# A nanobody against a DeoR-type helix-turn-helix domain

How does a binder grip a surface crowded with positive charge? The target, an HTH deoR-type domain-containing protein from the Parcubacteria group, presents a helix rich in lysine and arginine, along with a loop and neighbouring helices. These basic side chains have charged tips and greasy stems, so a partner can pair with them, pack against them, or both.

Target sequence: MKANAAKQNRKQKKLEKILGLLNTKGKITNDEVEKLLHVSDATATRYLSALEKEGRIRQVGKTGAGVVYTKV

Starting nanobody: DVQLVESGGGVVQPGGSLRLSCVASGYSVSYLEMGWYRQAPGKEREKVAHIDSEGDTDYADSAKGRFTISRDESKNTVYLQMNSLRPEDTAAYYCRAYDDVSERLYWGQGTLVTVSS

Modelled complex:
Amino acid sequence: MKANAAKQNRKQKKLEKILGLLNTKGKITNDEVEKLLHVSDATATRYLSALEKEGRIRQVGKTGAGVVYTKV
Amino acid sequence: DVQLVESGGGVVQPGGSLRLSCVASGYSVSYLEMGWYRQAPGKEREKVAHIDSEGDTDYADSAKGRFTISRDESKNTVYLQMNSLRPEDTAAYYCRAYDDVSERLYWGQGTLVTVSS
Repeated sequence: MKANAAKQNRKQKKLEKILGLLNTKGKITNDEVEKLLHVSDATATRYLSALEKEGRIRQVGKTGAGVVYTKV
Repeated sequence: DVQLVESGGGVVQPGGSLRLSCVASGYSVSYLEMGWYRQAPGKEREKVAHIDSEGDTDYADSAKGRFTISRDESKNTVYLQMNSLRPEDTAAYYCRAYDDVSERLYWGQGTLVTVSS
């Protein structure tokens, strides 16, 4: 119970770090999230998707290597 | 502070297997972004395998299909199962952990793997 809540809180803080980087750079990619958080490609994609689903960021550009995210 | 202690290295024949262990203390492995790196003599240290706090894994091309990284939270340990070992896998293997709260990287002391007939 406490461990699950702690993991969700740490995930939320990681999402906030992504938004902070975005505020500094104006746009970010999956690779930049991987480097920022030291997470896998799959985890970085999942975090970006969560922020997009929350309406905090939006995907811009073509799918794949050309994809970037900006603040909404 | 996180401390990492590797073990399980040794001398093995080509085609053999080894399991490396990285025991963490001072923090739970479930909150750490962890990986295995290796450095052969005269070469740069390179990533071999990574497991993030969400449980997702990544592997270097040289390790795919032969090596498996895993985590046992009850023992606070990360493993690297190395199968089908080749002479080019000979290196010092290092455990690395990243803590997103302190934003610090931690390294173990390394364990030597030698693949030789």

Every structure and binding effect here is inferred by computation, and none is measured. Residues are numbered sequentially along each chain, not by an antibody scheme. Each mutant is compared with the parent sequence, meaning the best design so far.

## CDR3 and the edge of CDR2

Binder Y98, in CDR3, packs against H38 in the target's loop. Which way does affinity move with Y98->W?

Prediction: upward, and the mutant becomes the parent. Tryptophan also rests on H38, perhaps covering it better. Binder D100 trades its salt bridge with target R10 for one with K17, and binder D58 loses a backbone hydrogen bond to target D41, so the cause may extend beyond the ring.

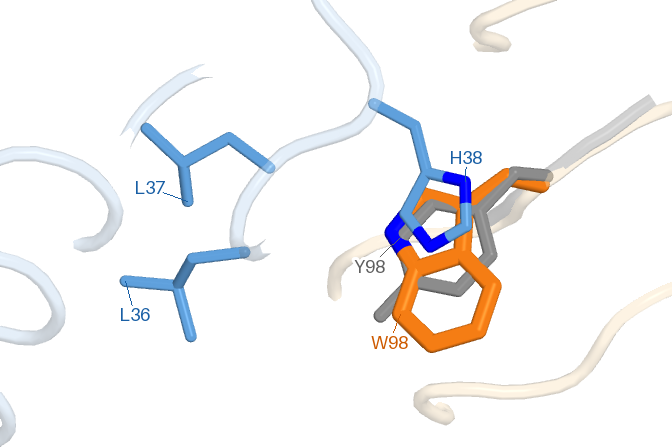
Y98->W beside target L36, L37 and H38, with the old side chain gray, the new one orange and target residues blue. In every panel, a dashed line is a polar contact in that particular model; the text goes by what most predictions agree on, which may be fewer bonds.

Binder E103, also in CDR3, forms a salt bridge with target K17. Is E103->M at least as good as the parent?

Prediction: no, it falls far short. The model finds no reliable pose. Methionine keeps a long side chain but has no charge, which suggests that the pairing with K17 matters.

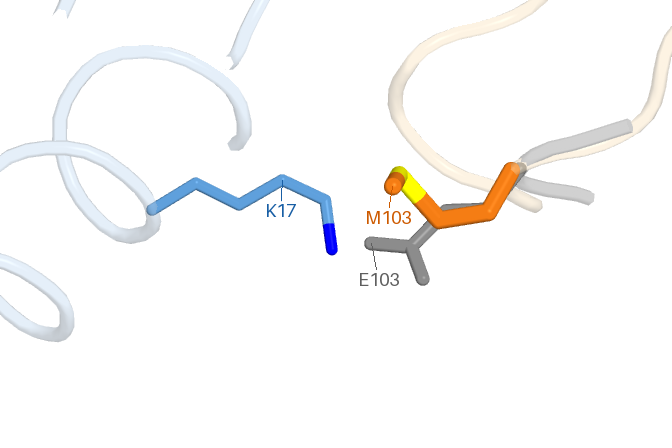
E103->M beside target K17.

In CDR2, binder D56 hydrogen-bonds to target T43 and pairs with R46. Will D56->E bind worse?

Prediction: no, about equally, and the parent stays. Glutamate keeps the salt bridge and packs against target A42 and R46, but gives up the bond to T43. These changes may offset each other.

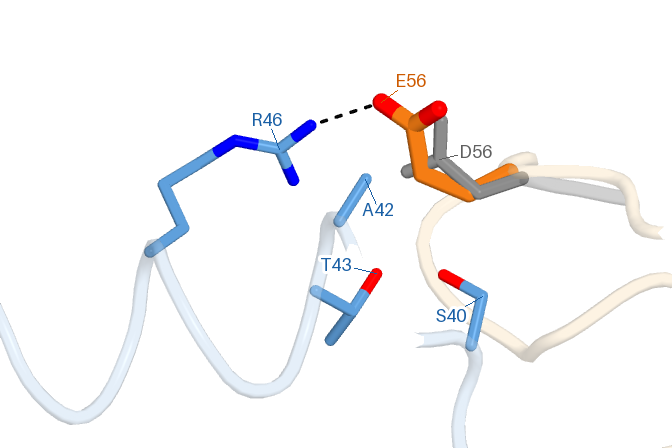
D56->E among target S40, A42, T43 and R46.

Binder D100 lies against target K14 and K17, holding K17 through both a salt bridge and a backbone hydrogen bond. Does D100->R bind less well than the parent?

Prediction: yes, far less well. No convincing complex emerges. A bulky positive side chain among the target's lysines probably brings both repulsion and crowding.

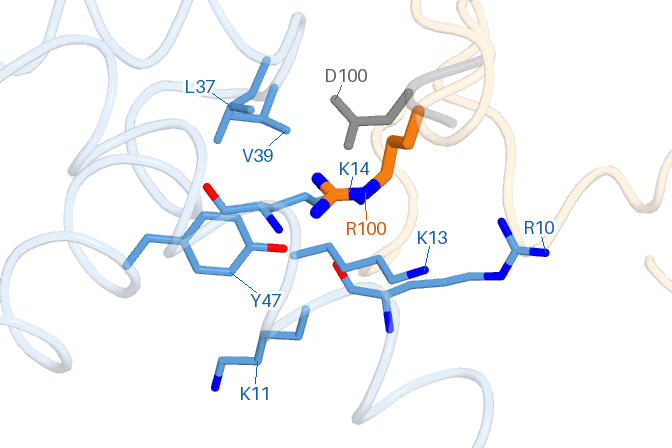
D100->R, laid onto the parent's pose, near target R10, K13 and K14.

## CDR1 at R10, and the contact with H38

Binder Y27, in CDR1, packs against target R10 and hydrogen-bonds to it. Does Y27->E disrupt the association?

Prediction: no, it promotes it, and the parent now carries E27 and W98. Glutamate forms a salt bridge with R10, while binder S53 gains a backbone hydrogen bond to target K7. Charge pairing may help, though simply removing the ring could also contribute.

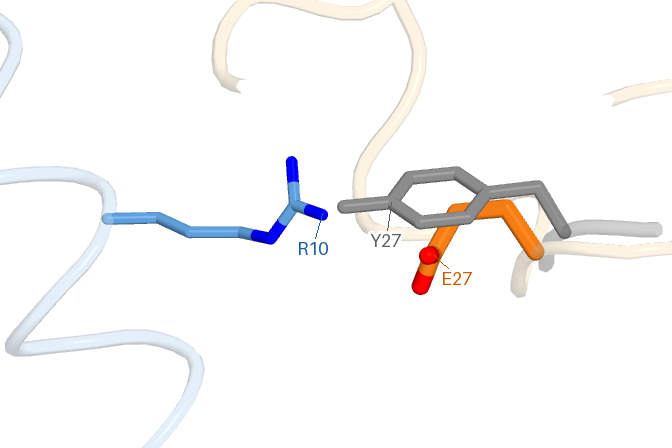
Y27->E beside target R10.

Nearby, binder Y31 packs against target K7 and R10. Does Y31->E make a better binder?

Prediction: no, a poorer one, so tyrosine stays. Glutamate packs and pairs with R10 but no longer reaches K7, and binder H50 loses its hydrogen bond to the target's H38 backbone. A broad ring across both basic side chains seems more valuable here than another charge.

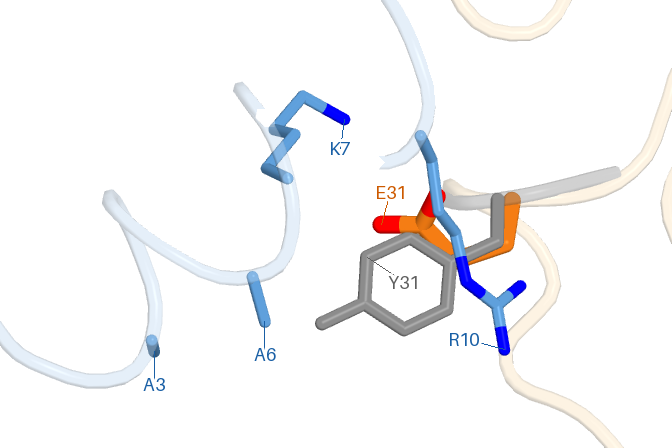
Y31->E among target A3, A6, K7 and R10.

Binder W98 still rests on target H38. With E27 in place, where does the reversal W98->Y take affinity?

Prediction: essentially nowhere, and the parent keeps tryptophan. Tyrosine packs against H38 too. Tryptophan's earlier advantage appears to depend on the surrounding sequence, for reasons the contacts leave unclear.

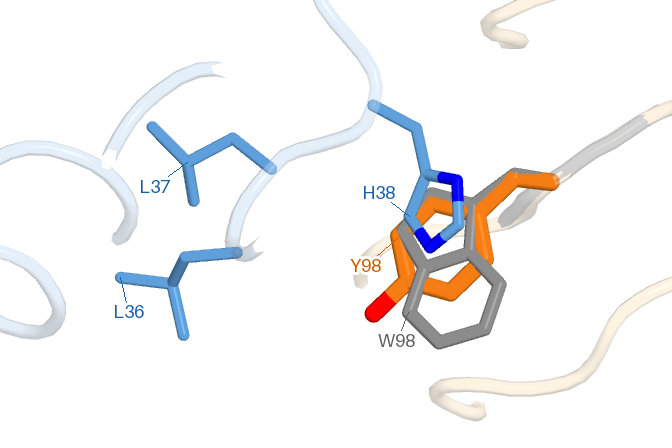
W98->Y beside target L36, L37 and H38.

## CDR2 and CDR1 around K7, K14 and R46

Binder S53, in CDR2, hydrogen-bonds to target K14 and, through the backbone, to K7. Does S53->G at least match the parent?

Prediction: no, it falls far below. Glycine makes no lasting contact with the target. The lost bonds may matter, but removing the side chain entirely could also loosen the CDR2 loop.

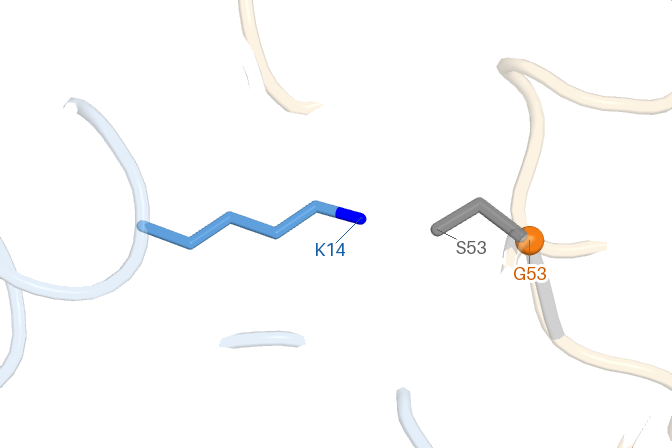
S53->G beside target K14.

Binder D56 still engages target T43 and R46. Will D56->E weaken binding in this newer parent?

Prediction: no, binding is about the same, and aspartate stays. Glutamate again pairs with R46, touches A42 and lets go of T43. Either acid seems able to serve R46.

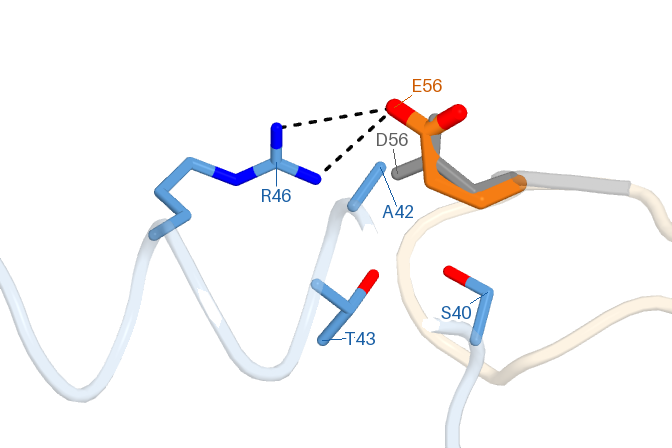
D56->E among target S40, A42, T43 and R46.

Binder S30, in CDR1, only grazes target K7. Does S30->L bind less well?

Prediction: no, about as well, and it is not carried forward. Binder Y31 gains a backbone hydrogen bond to target R10, but leucine itself still only brushes K7. It probably finds too little surface to bury.

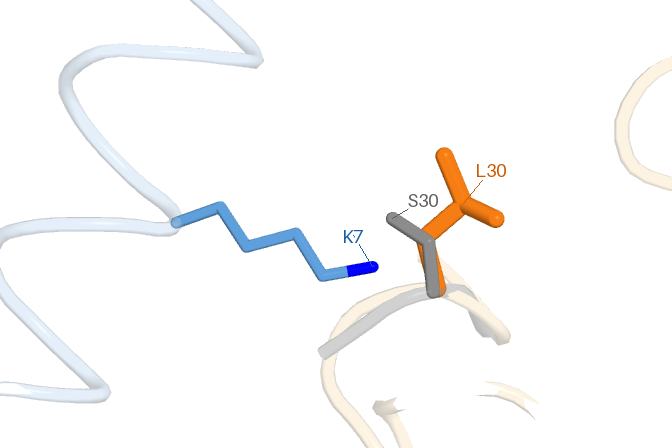
S30->L beside target K7.

## The three loops along the basic helix and H38

Binder E27 pairs with target R10, while binder D100 now packs against target K14 and makes a backbone hydrogen bond to K17. Does E27->T/D100->G disrupt the association?

Prediction: no, it strengthens it, giving a new parent with T27, W98 and G100. Threonine has no persistent target contact, and glycine only skims R10, K14 and K17.

The gains appear in their neighbours. Binder V101 packs against target K13 and makes a backbone hydrogen bond to K17, and binder Y31 makes one to R10, although binder H50 loses its bond to H38. Glycine may let CDR3 settle against the helix, but neither mutation is tested alone, so neither can take the credit.

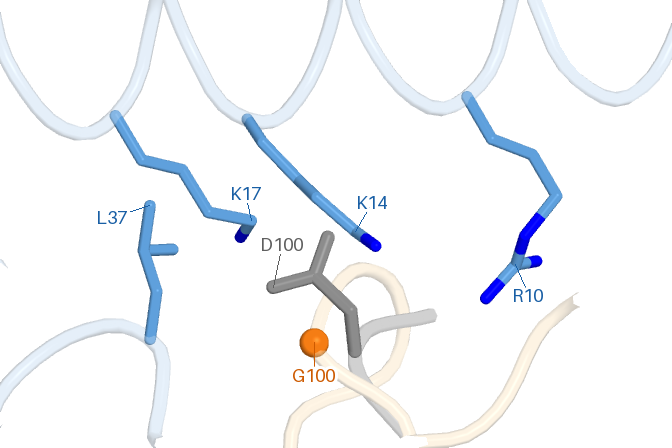
D100->G, one of the paired mutations, among target R10, K14, K17 and L37.

Binder H50, in CDR2, now makes only glancing contact with target H38. Is H50->T an improvement?

Prediction: no, the designs are on par, and histidine stays. Threonine makes no consistent contact, suggesting that this position contributes little in the current parent.

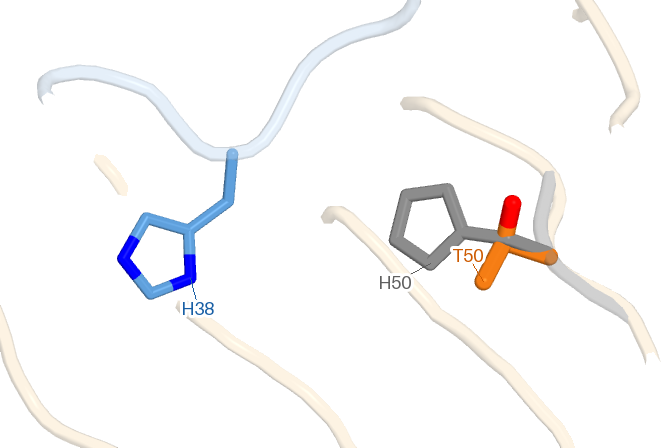
H50->T beside target H38.

Binder Y31 packs against target K7 and R10 and now also has its backbone bond to R10. Which way does Y31->E move affinity here?

Prediction: sharply downward. Glutamate again pairs with R10 and loses K7. Binder D99 loses its own salt bridge with R10, and binder V101 loses its contacts with target K13 and K17, though binder G100 picks up a backbone bond to K17. The new acid may compete with D99 and unsettle CDR3.

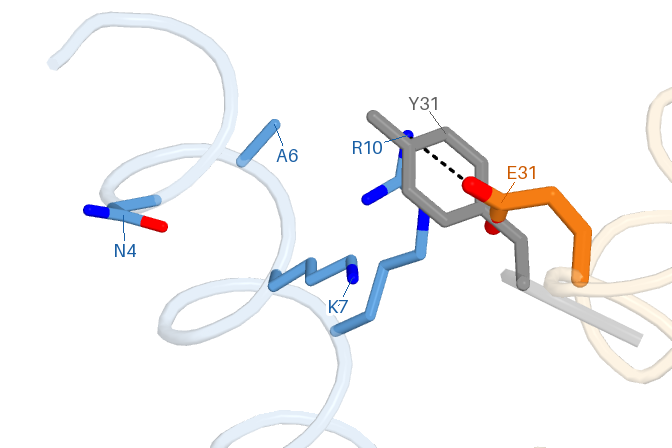
Y31->E among target N4, A6, K7 and R10.

Binder S53 retains its hydrogen bonds to target K7 and K14. Does S53->R measure up to the parent?

Prediction: no, it misses by a wide margin. The model cannot place the binder with confidence. Arginine is probably too large and too positive for a spot beside K14.

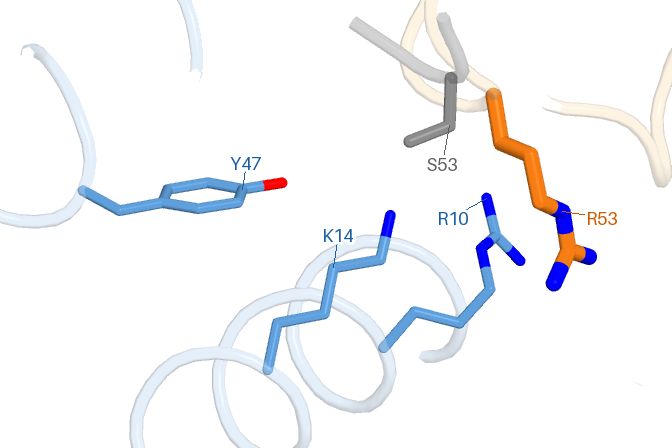
S53->R near target R10, K14 and Y47.

Binder D99, in CDR3, forms a salt bridge with target R10. Will D99->Y bind worse?

Prediction: yes, much worse. No dependable binding arrangement is found. Tyrosine removes the charge and adds bulk, and either could undermine the hold on R10.

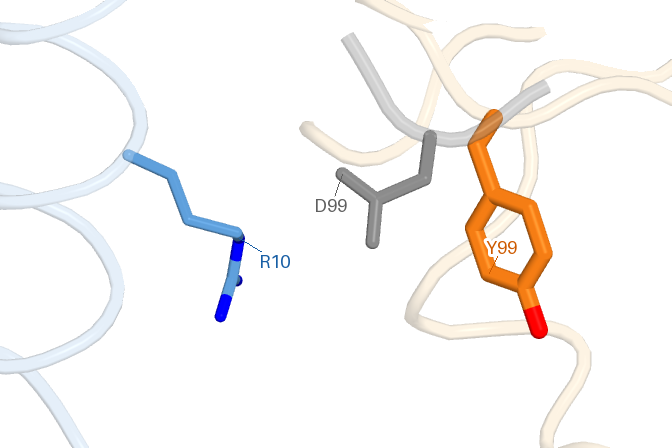
D99->Y beside target R10.

With binder S53 bonded to target K7 and K14, and binder W98 against target H38, does S53->A/W98->Y bind less well?

Prediction: no, about as well, and the parent is unchanged. Alanine loses serine's hydrogen bonds and only brushes K14. Tyrosine packs against target L37 and H38, and binder framework residue E73 gains a salt bridge with target K7.

Those additions may compensate. Still, the result suggests that serine's bonds are dispensable in this setting, and that glycine's earlier penalty may owe something to loop flexibility.

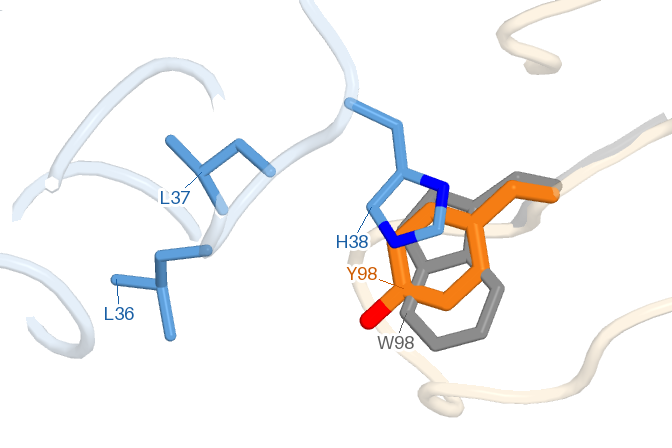
W98->Y, one of the paired mutations, beside target L36, L37 and H38.

## The interface as a whole

The best design carries Y27->T/Y98->W/D100->G. It is predicted to bind far better than the starting nanobody, and its interface is modelled with confidence.

Final sequence: DVQLVESGGGVVQPGGSLRLSCVASGTSVSYLEMGWYRQAPGKEREKVAHIDSEGDTDYADSAKGRFTISRDESKNTVYLQMNSLRPEDTAAYYCRAWDGVSERLYWGQGTLVTVSS

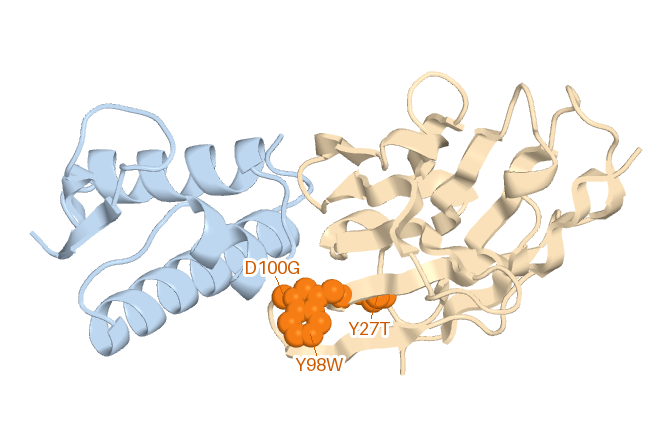
The final complex, with the target pale blue, the binder pale orange and side chains that differ from the start as orange spheres.

What does this target want? The predictions favor acids in particular places: binder D99 facing target R10, binder E103 facing K17, and either aspartate or glutamate at binder position 56 facing R46. They favor tyrosine at binder position 31, across target K7 and R10, and accept either tryptophan or tyrosine at 98, against H38.

Binder position 53 appears to need a small side chain, serine or possibly alanine. Glycine at 100 is favored in combination with threonine at 27, with binder V101 lying against the basic helix. Binder positions 30 and 50 tolerate the replacements tried.

Other modelled contacts persist but are never tested by mutation. Binder E33 pairs with target K14, binder D52 hydrogen-bonds to S40 and T43, binder E54 to Y47, and binder R96 to H38.

The predictions argue against arginine at binder positions 53 and 100, glycine at 53, glutamate at 31, and hydrophobic replacements for the acids at 99 and 103. Even on this positive surface, they favor well-placed acids, aromatic packing and backbone contact over simply adding negative charge.